# A helical minibinder against an actinomycete carrier domain

The starting design is a 93-residue minibinder that lays its third and fourth helices against a mostly helical face of a carrier domain-containing protein from Actinomycetes. All structures and outcomes here are computed, and none has been checked by experiment.

Target sequence, which may be one domain of the protein: MSVQNTFAGRVAATEIRALVTDILGVEVPGEGSFIGHGGDSFHAVVIVSRIEEQWGVEVEFLDVLNSTPDGLTETVNTALSGPAQQ

Starting binder: SGALRRKALRLADELGRAVKDPEDKRLAREIREHLKLGELGEDVRLLRKVVRALMSVIRKYPDDPEAREYVRAVGEIVREIIETIERMEAAAQ

The two are predicted to dock like this:
Amino acid sequence: MSVQNTFAGRVAATEIRALVTDILGVEVPGEGSFIGHGGDSFHAVVIVSRIEEQWGVEVEFLDVLNSTPDGLTETVNTALSGPAQQ
Amino acid sequence: SGALRRKALRLADELGRAVKDPEDKRLAREIREHLKLGELGEDVRLLRKVVRALMSVIRKYPDDPEAREYVRAVGEIVREIIETIERMEAAAQ
Repeated sequence: MSVQNTFAGRVAATEIRALVTDILGVEVPGEGSFIGHGGDSFHAVVIVSRIEEQWGVEVEFLDVLNSTPDGLTETVNTALSGPAQQ
Repeated sequence: SGALRRKALRLADELGRAVKDPEDKRLAREIREHLKLGELGEDVRLLRKVVRALMSVIRKYPDDPEAREYVRAVGEIVREIIETIERMEAAAQ
């Protein structure tokens, strides 16, 4: 969907955990390391692509690689509020 | 570093032959040219272009085993370049 509400609030941590779990095929707890749960560069590219598709924000490939789901949630919410203007 | 670049160039050639969409062929050529000129490790904006090209490949060919292997291999090259840049920045302190 190309139409996005620029006043969209925030993404819940449960949504990001579900996304990461779906892509990696194993459950990753909110504080669990992406790399430590089998995440690789392929998974990171998929996650970046999915986040852009679902929420219209760009996150860095390296930030996903070095992330936890909770940390990634914060990254996404920061991107949603910064460039989108209040 | 030189070995990694040669591997990436080989994989970029394989991708360019495998993709059918003219837009994807153009992206593959752009990545190949940046790799040949040695520019990829000197500008993080070029790294972002590479990642976006990989995203396009996954979106258009999600079940193609060759495309998946290309994305994995080039993604690892991007990671190694970023880590090298970070080590160089740390050493410059």

From helix 3, binder Val51, Leu54, Met55 and Ile58 cover a largely nonpolar surface that includes target Phe42, Val45, Val46 and Phe61. Binder Arg48 and Arg52 form salt bridges with target Glu60 and Glu52, respectively. Helix 4 runs from target Asp40, Ser41 and Phe42 across to Phe61, Leu62 and Leu65. Each candidate is compared with the baseline, the best design so far.

## Helix 4 around target Ser41 and Phe42

The first candidate, Val71Tyr, replaces a binder valine that rests against target Phe42 and Val45. It underperforms badly in silico, and no reliable bound arrangement emerges. The tyrosine ring is probably too large for the space that valine fills.

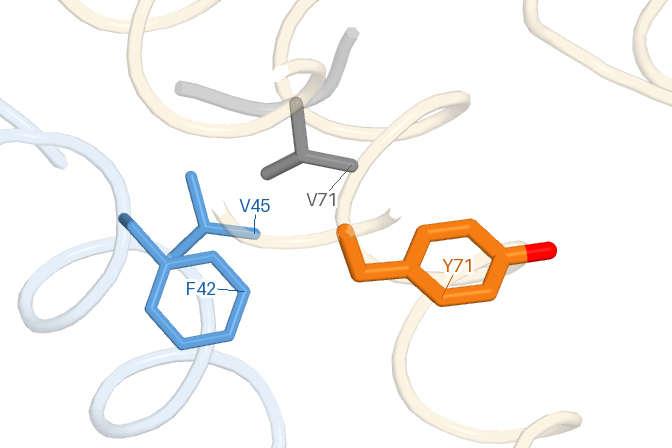
Val71Tyr overlaid on the baseline pose near target Phe42 and Val45, with the old side chain gray, the new one orange and target residues blue. In every panel, a dashed line is a polar contact in that particular model; the text goes by what most predictions agree on, which may be fewer bonds.

Arg72Val changes an arginine that pairs with target Asp40 and leans on Phe42. This mutation is predicted to diminish binding. Valine still touches Phe42 but cannot form a salt bridge, which is the likely cost.

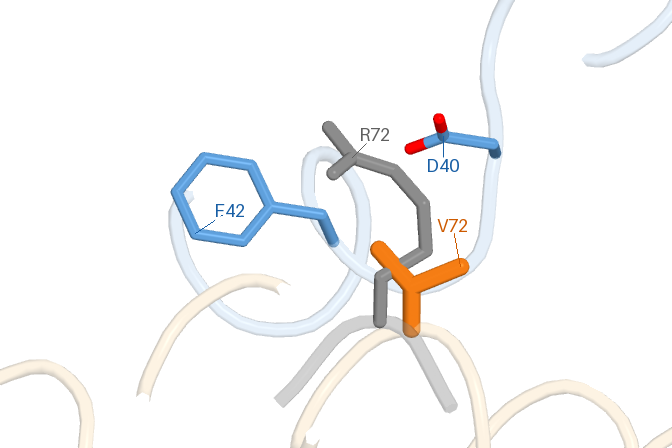
Arg72Val beside target Asp40 and Phe42.

Binder Glu76 lies against target Ser41 and hydrogen-bonds to it, and Glu76Asp shortens it by one carbon. The calculation favors this candidate, which becomes the baseline. Aspartate keeps a hydrogen bond to Ser41, although the packing and a backbone hydrogen bond between binder Gly75 and Ser41 are lost. A shorter acid may give up less freedom on making its bond, but the contacts alone do not explain the gain.

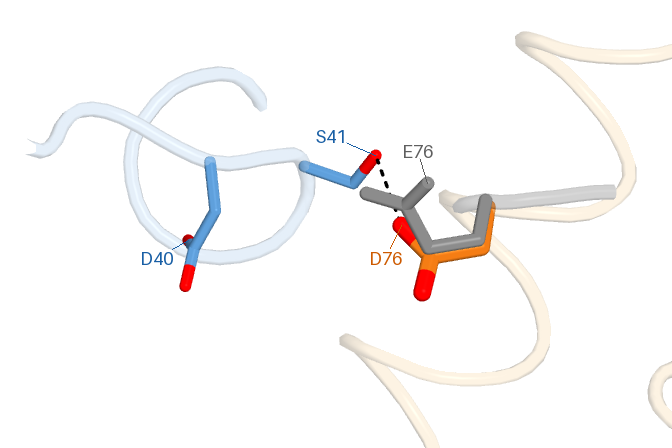
Glu76Asp with target Asp40 and Ser41.

Gly75Ile adds a branched side chain where the binder only grazes target Ser41 and Phe61. It is strongly disfavored by the calculation, which cannot place the binder with confidence. Having no side chain, glycine plausibly lets helix 4 approach more closely than isoleucine allows.

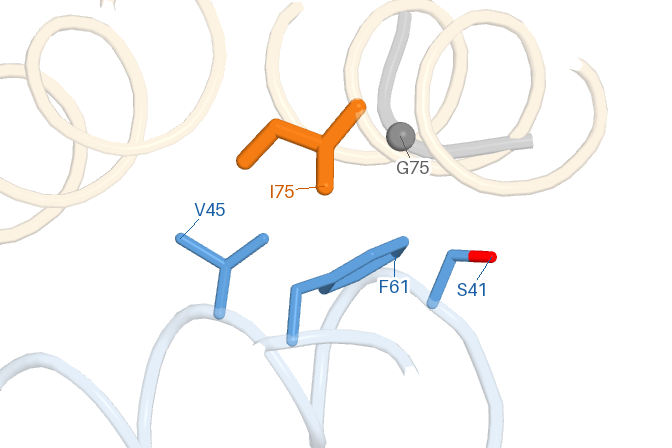
Gly75Ile superimposed on the baseline pose, with target Ser41, Val45 and Phe61.

## Helix 3 at target Ser49

In the current baseline, binder Arg59 hydrogen-bonds to target Ser49, and Arg59Ala cuts it back to a methyl group. The candidate is predicted to bind far worse and yields no dependable complex. Losing a long polar side chain may matter, though this hydrogen bond comes and goes among the models and seems too little to explain so large a drop.

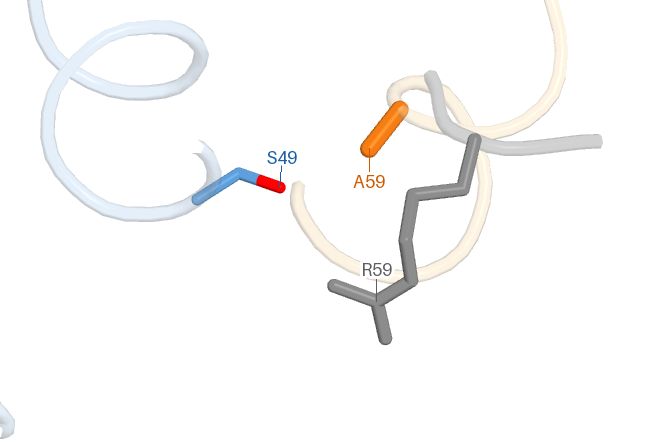
Arg59Ala overlaid on the baseline pose beside target Ser49.

## Helix 4 between target Leu62 and Asp40

Ile82Leu moves the branch point of a binder side chain that sits on target Leu62. It outperforms the baseline in silico and is carried forward with Glu76Asp. Leucine meets the same partner, and binder Asp76 gains a backbone hydrogen bond to target Ser41. The new shape may let the whole helix settle more comfortably.

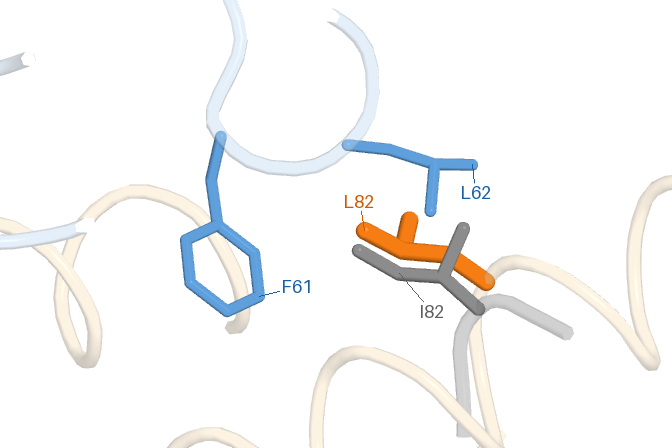
Ile82Leu against target Phe61 and Leu62.

Binder Arg79 now lies across target Phe61 and Leu65, and Arg79Ile makes it purely hydrophobic. Predicted binding is worse, so arginine stays. Isoleucine nevertheless keeps both partners and adds target Leu62, while binder Arg59 regains its hydrogen bond to target Ser49. Added contacts need not help: this position may prefer a long, flexible chain whose charged tip can reach water.

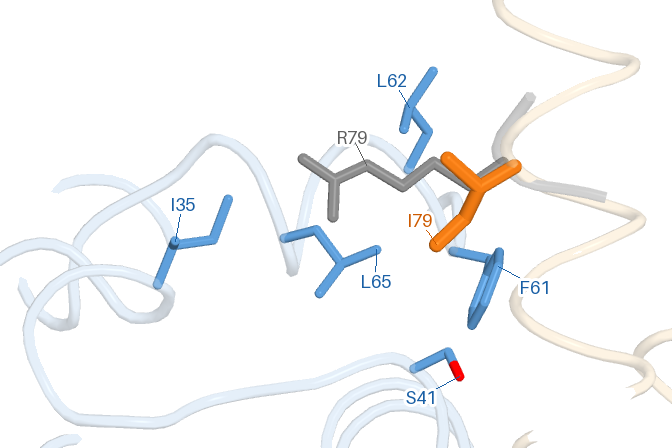
Arg79Ile among target Ile35, Ser41, Phe61, Leu62 and Leu65.

Arg72Asp reverses the charge of the binder residue paired with target Asp40. The calculation disfavors it heavily and finds no trustworthy placement. Repulsion between the two acids would explain why aspartate takes a heavier toll than neutral valine.

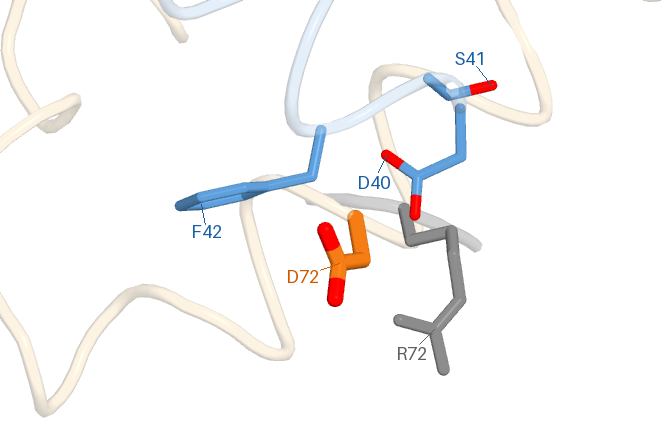
Arg72Asp near target Asp40, Ser41 and Phe42.

Farther along helix 4, Glu86Phe puts an aromatic ring in place of an acid that touches target Leu62. Predicted binding is essentially unchanged, and the baseline stands. Phenylalanine contacts the same leucine, suggesting a tolerant position at the rim.

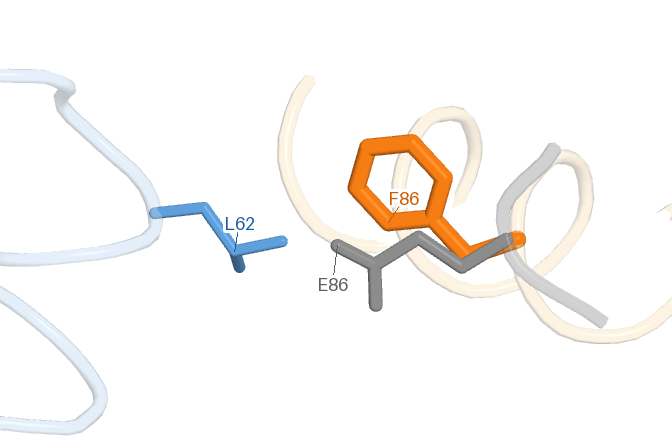
Glu86Phe next to target Leu62.

Glu83Phe makes the same exchange at a binder residue that hardly reaches target Leu62. This candidate comes out about level in silico and is not kept. The ring settles against target Leu62 and Leu65, and hydrogen bonds appear from binder Arg59 to target Ser49 and from binder Glu86 to target Asn66. Why these additions bring no benefit is unclear.

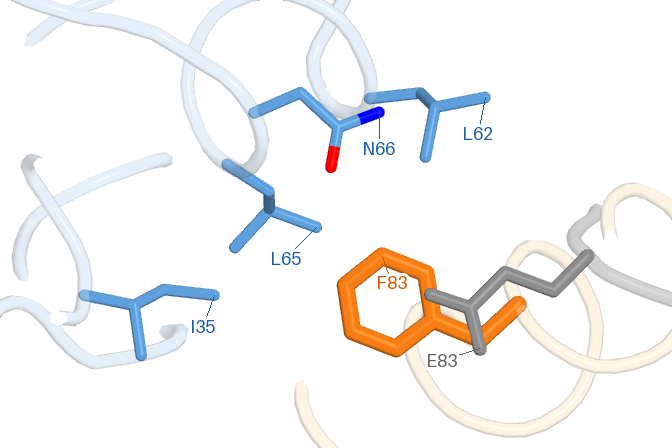
Glu83Phe with target Ile35, Leu62, Leu65 and Asn66.

## The middle of the interface and its flanks

Gly75Gln introduces a long polar side chain at the binder glycine that skims target Ser41 and Phe61. It is predicted to diminish binding sharply, leaving the binder's position uncertain. Since polar glutamine and nonpolar isoleucine fare alike, bulk is the probable shared problem.

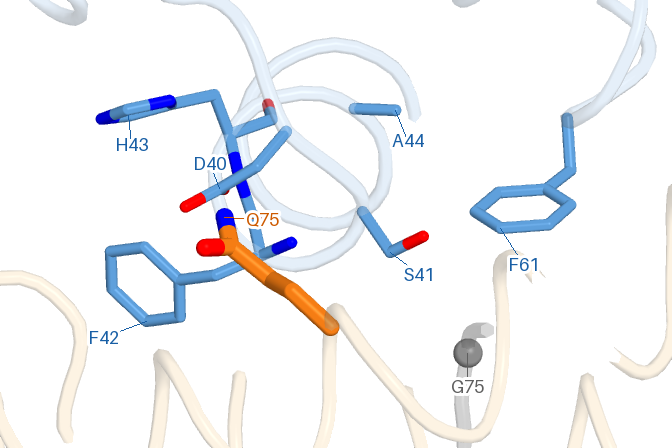
Gly75Gln laid over the baseline pose, with target Asp40 through Ala44 and Phe61.

On helix 3, Ile58Lys places a charge where binder isoleucine nestles among target Phe42, Val45 and Val46. The candidate underperforms by a wide margin in silico, with no convincing complex. Lysine would presumably have to shed water in a nonpolar patch that offers no compensating charge.

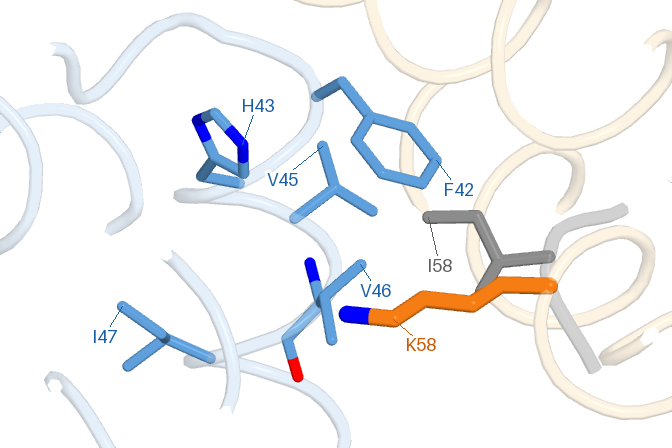
Ile58Lys overlaid on the baseline pose near target Phe42, Val45 and Val46.

Arg79Lys exchanges one long basic residue for another where the binder covers target Phe61 and Leu65. The calculation has no clear preference, so arginine remains. Lysine retains only the Leu65 contact. Taken with the isoleucine result, this suggests that length or charge matters more here than extensive packing.

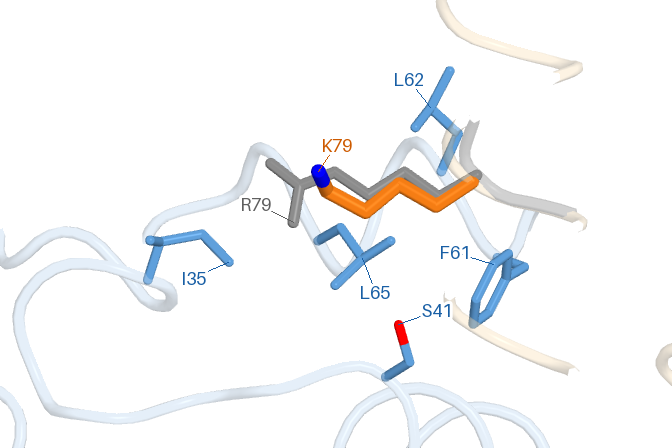
Arg79Lys among target Ile35, Ser41, Phe61, Leu62 and Leu65.

Arg48Gln removes the charge from the binder's partner for target Glu60. It is predicted to bind about as well as the baseline, which is retained. Glutamine makes only glancing contact with Glu60, so this salt bridge appears dispensable, perhaps because water competes for both charges.

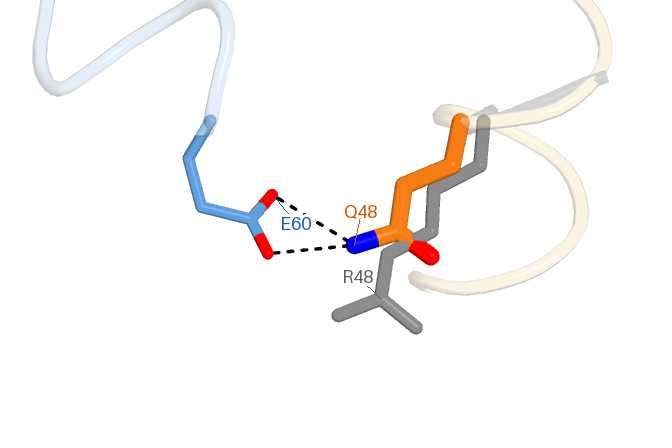
Arg48Gln facing target Glu60.

Gly75Met brings a flexible, unbranched side chain to the spot where binder glycine brushes target Ser41 and Phe61. The mutation is disfavored by the calculation. Methionine does pack against target Ser41, Val45 and Phe61, but binder Val51 loses Phe61, and binder Leu54 and Val71 lose Val45. It seems easier to accommodate than isoleucine or glutamine, yet probably wedges its neighbors away from the target.

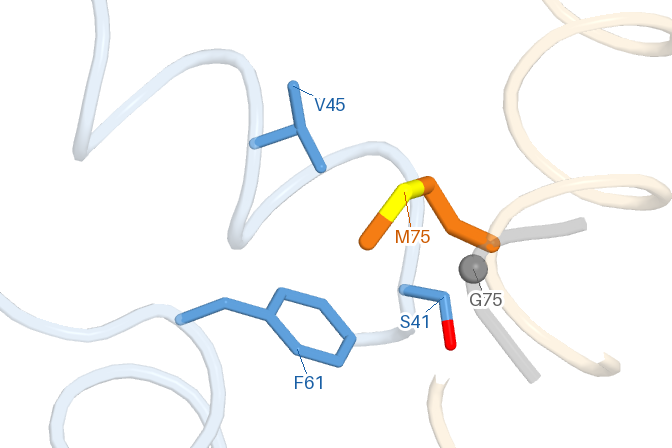
Gly75Met with target Ser41, Val45 and Phe61.

Ile58Val trims one carbon from the binder residue lodged against target Phe42, Val45 and Val46. It is predicted to boost binding and joins the baseline. Valine keeps all of those partners, while binder Arg59 gains a salt bridge to target Glu53 and binder Arg72 loses its bridge to target Asp40. Unlike lysine, valine preserves the nonpolar match, and its smaller size may permit a shift that trades one charge pair for another.

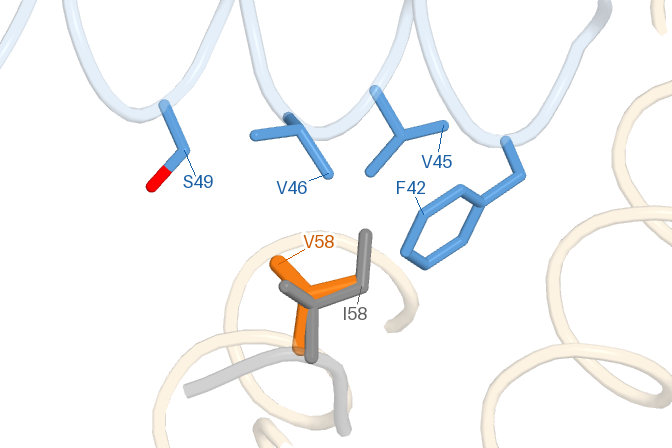
Ile58Val against target Phe42, Val45, Val46 and Ser49.

## The whole interface

The best design overall is Ile58Val/Glu76Asp/Ile82Leu, which far outperforms the start in silico and has a confidently modelled interface.

Final binder: SGALRRKALRLADELGRAVKDPEDKRLAREIREHLKLGELGEDVRLLRKVVRALMSVVRKYPDDPEAREYVRAVGDIVREILETIERMEAAAQ

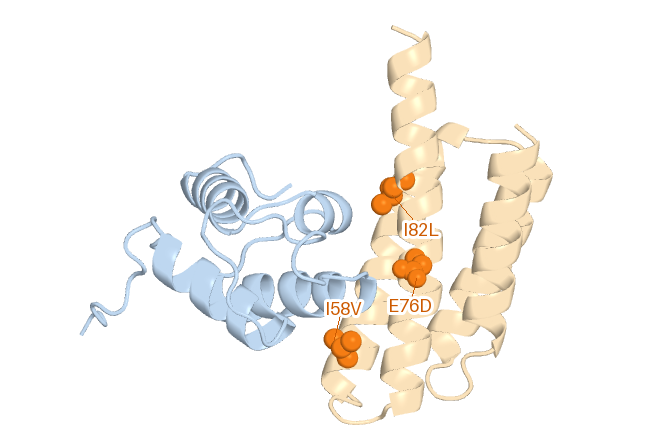
The final complex, with the target pale blue, the binder pale orange and the side chains of Ile58Val/Glu76Asp/Ile82Leu as orange spheres.

For this target, the predictions favor moderately sized nonpolar side chains at the core. Binder Val51 and Val78 meet target Phe61, binder Met55 meets target Val48 and Ser49, and binder Leu82 meets target Leu62. Binder Leu54, Val58 and Val71 gather around target Val45, with the two valines also covering Phe42.

Around that core, they favor glycine at binder position 75, aspartate at 76 for target Ser41, and a long basic residue at 79. Arginine is the preferred residue among those tried at 59 and 72, near target Glu53 and Asp40, even though its exact contacts vary. Binder positions 48, 83 and 86 tolerate the mutations tested without a predicted gain. The calculations argue against added bulk at 71 or 75, a charge at 58, truncation at 59, isoleucine at 79, and valine or especially an acid at 72.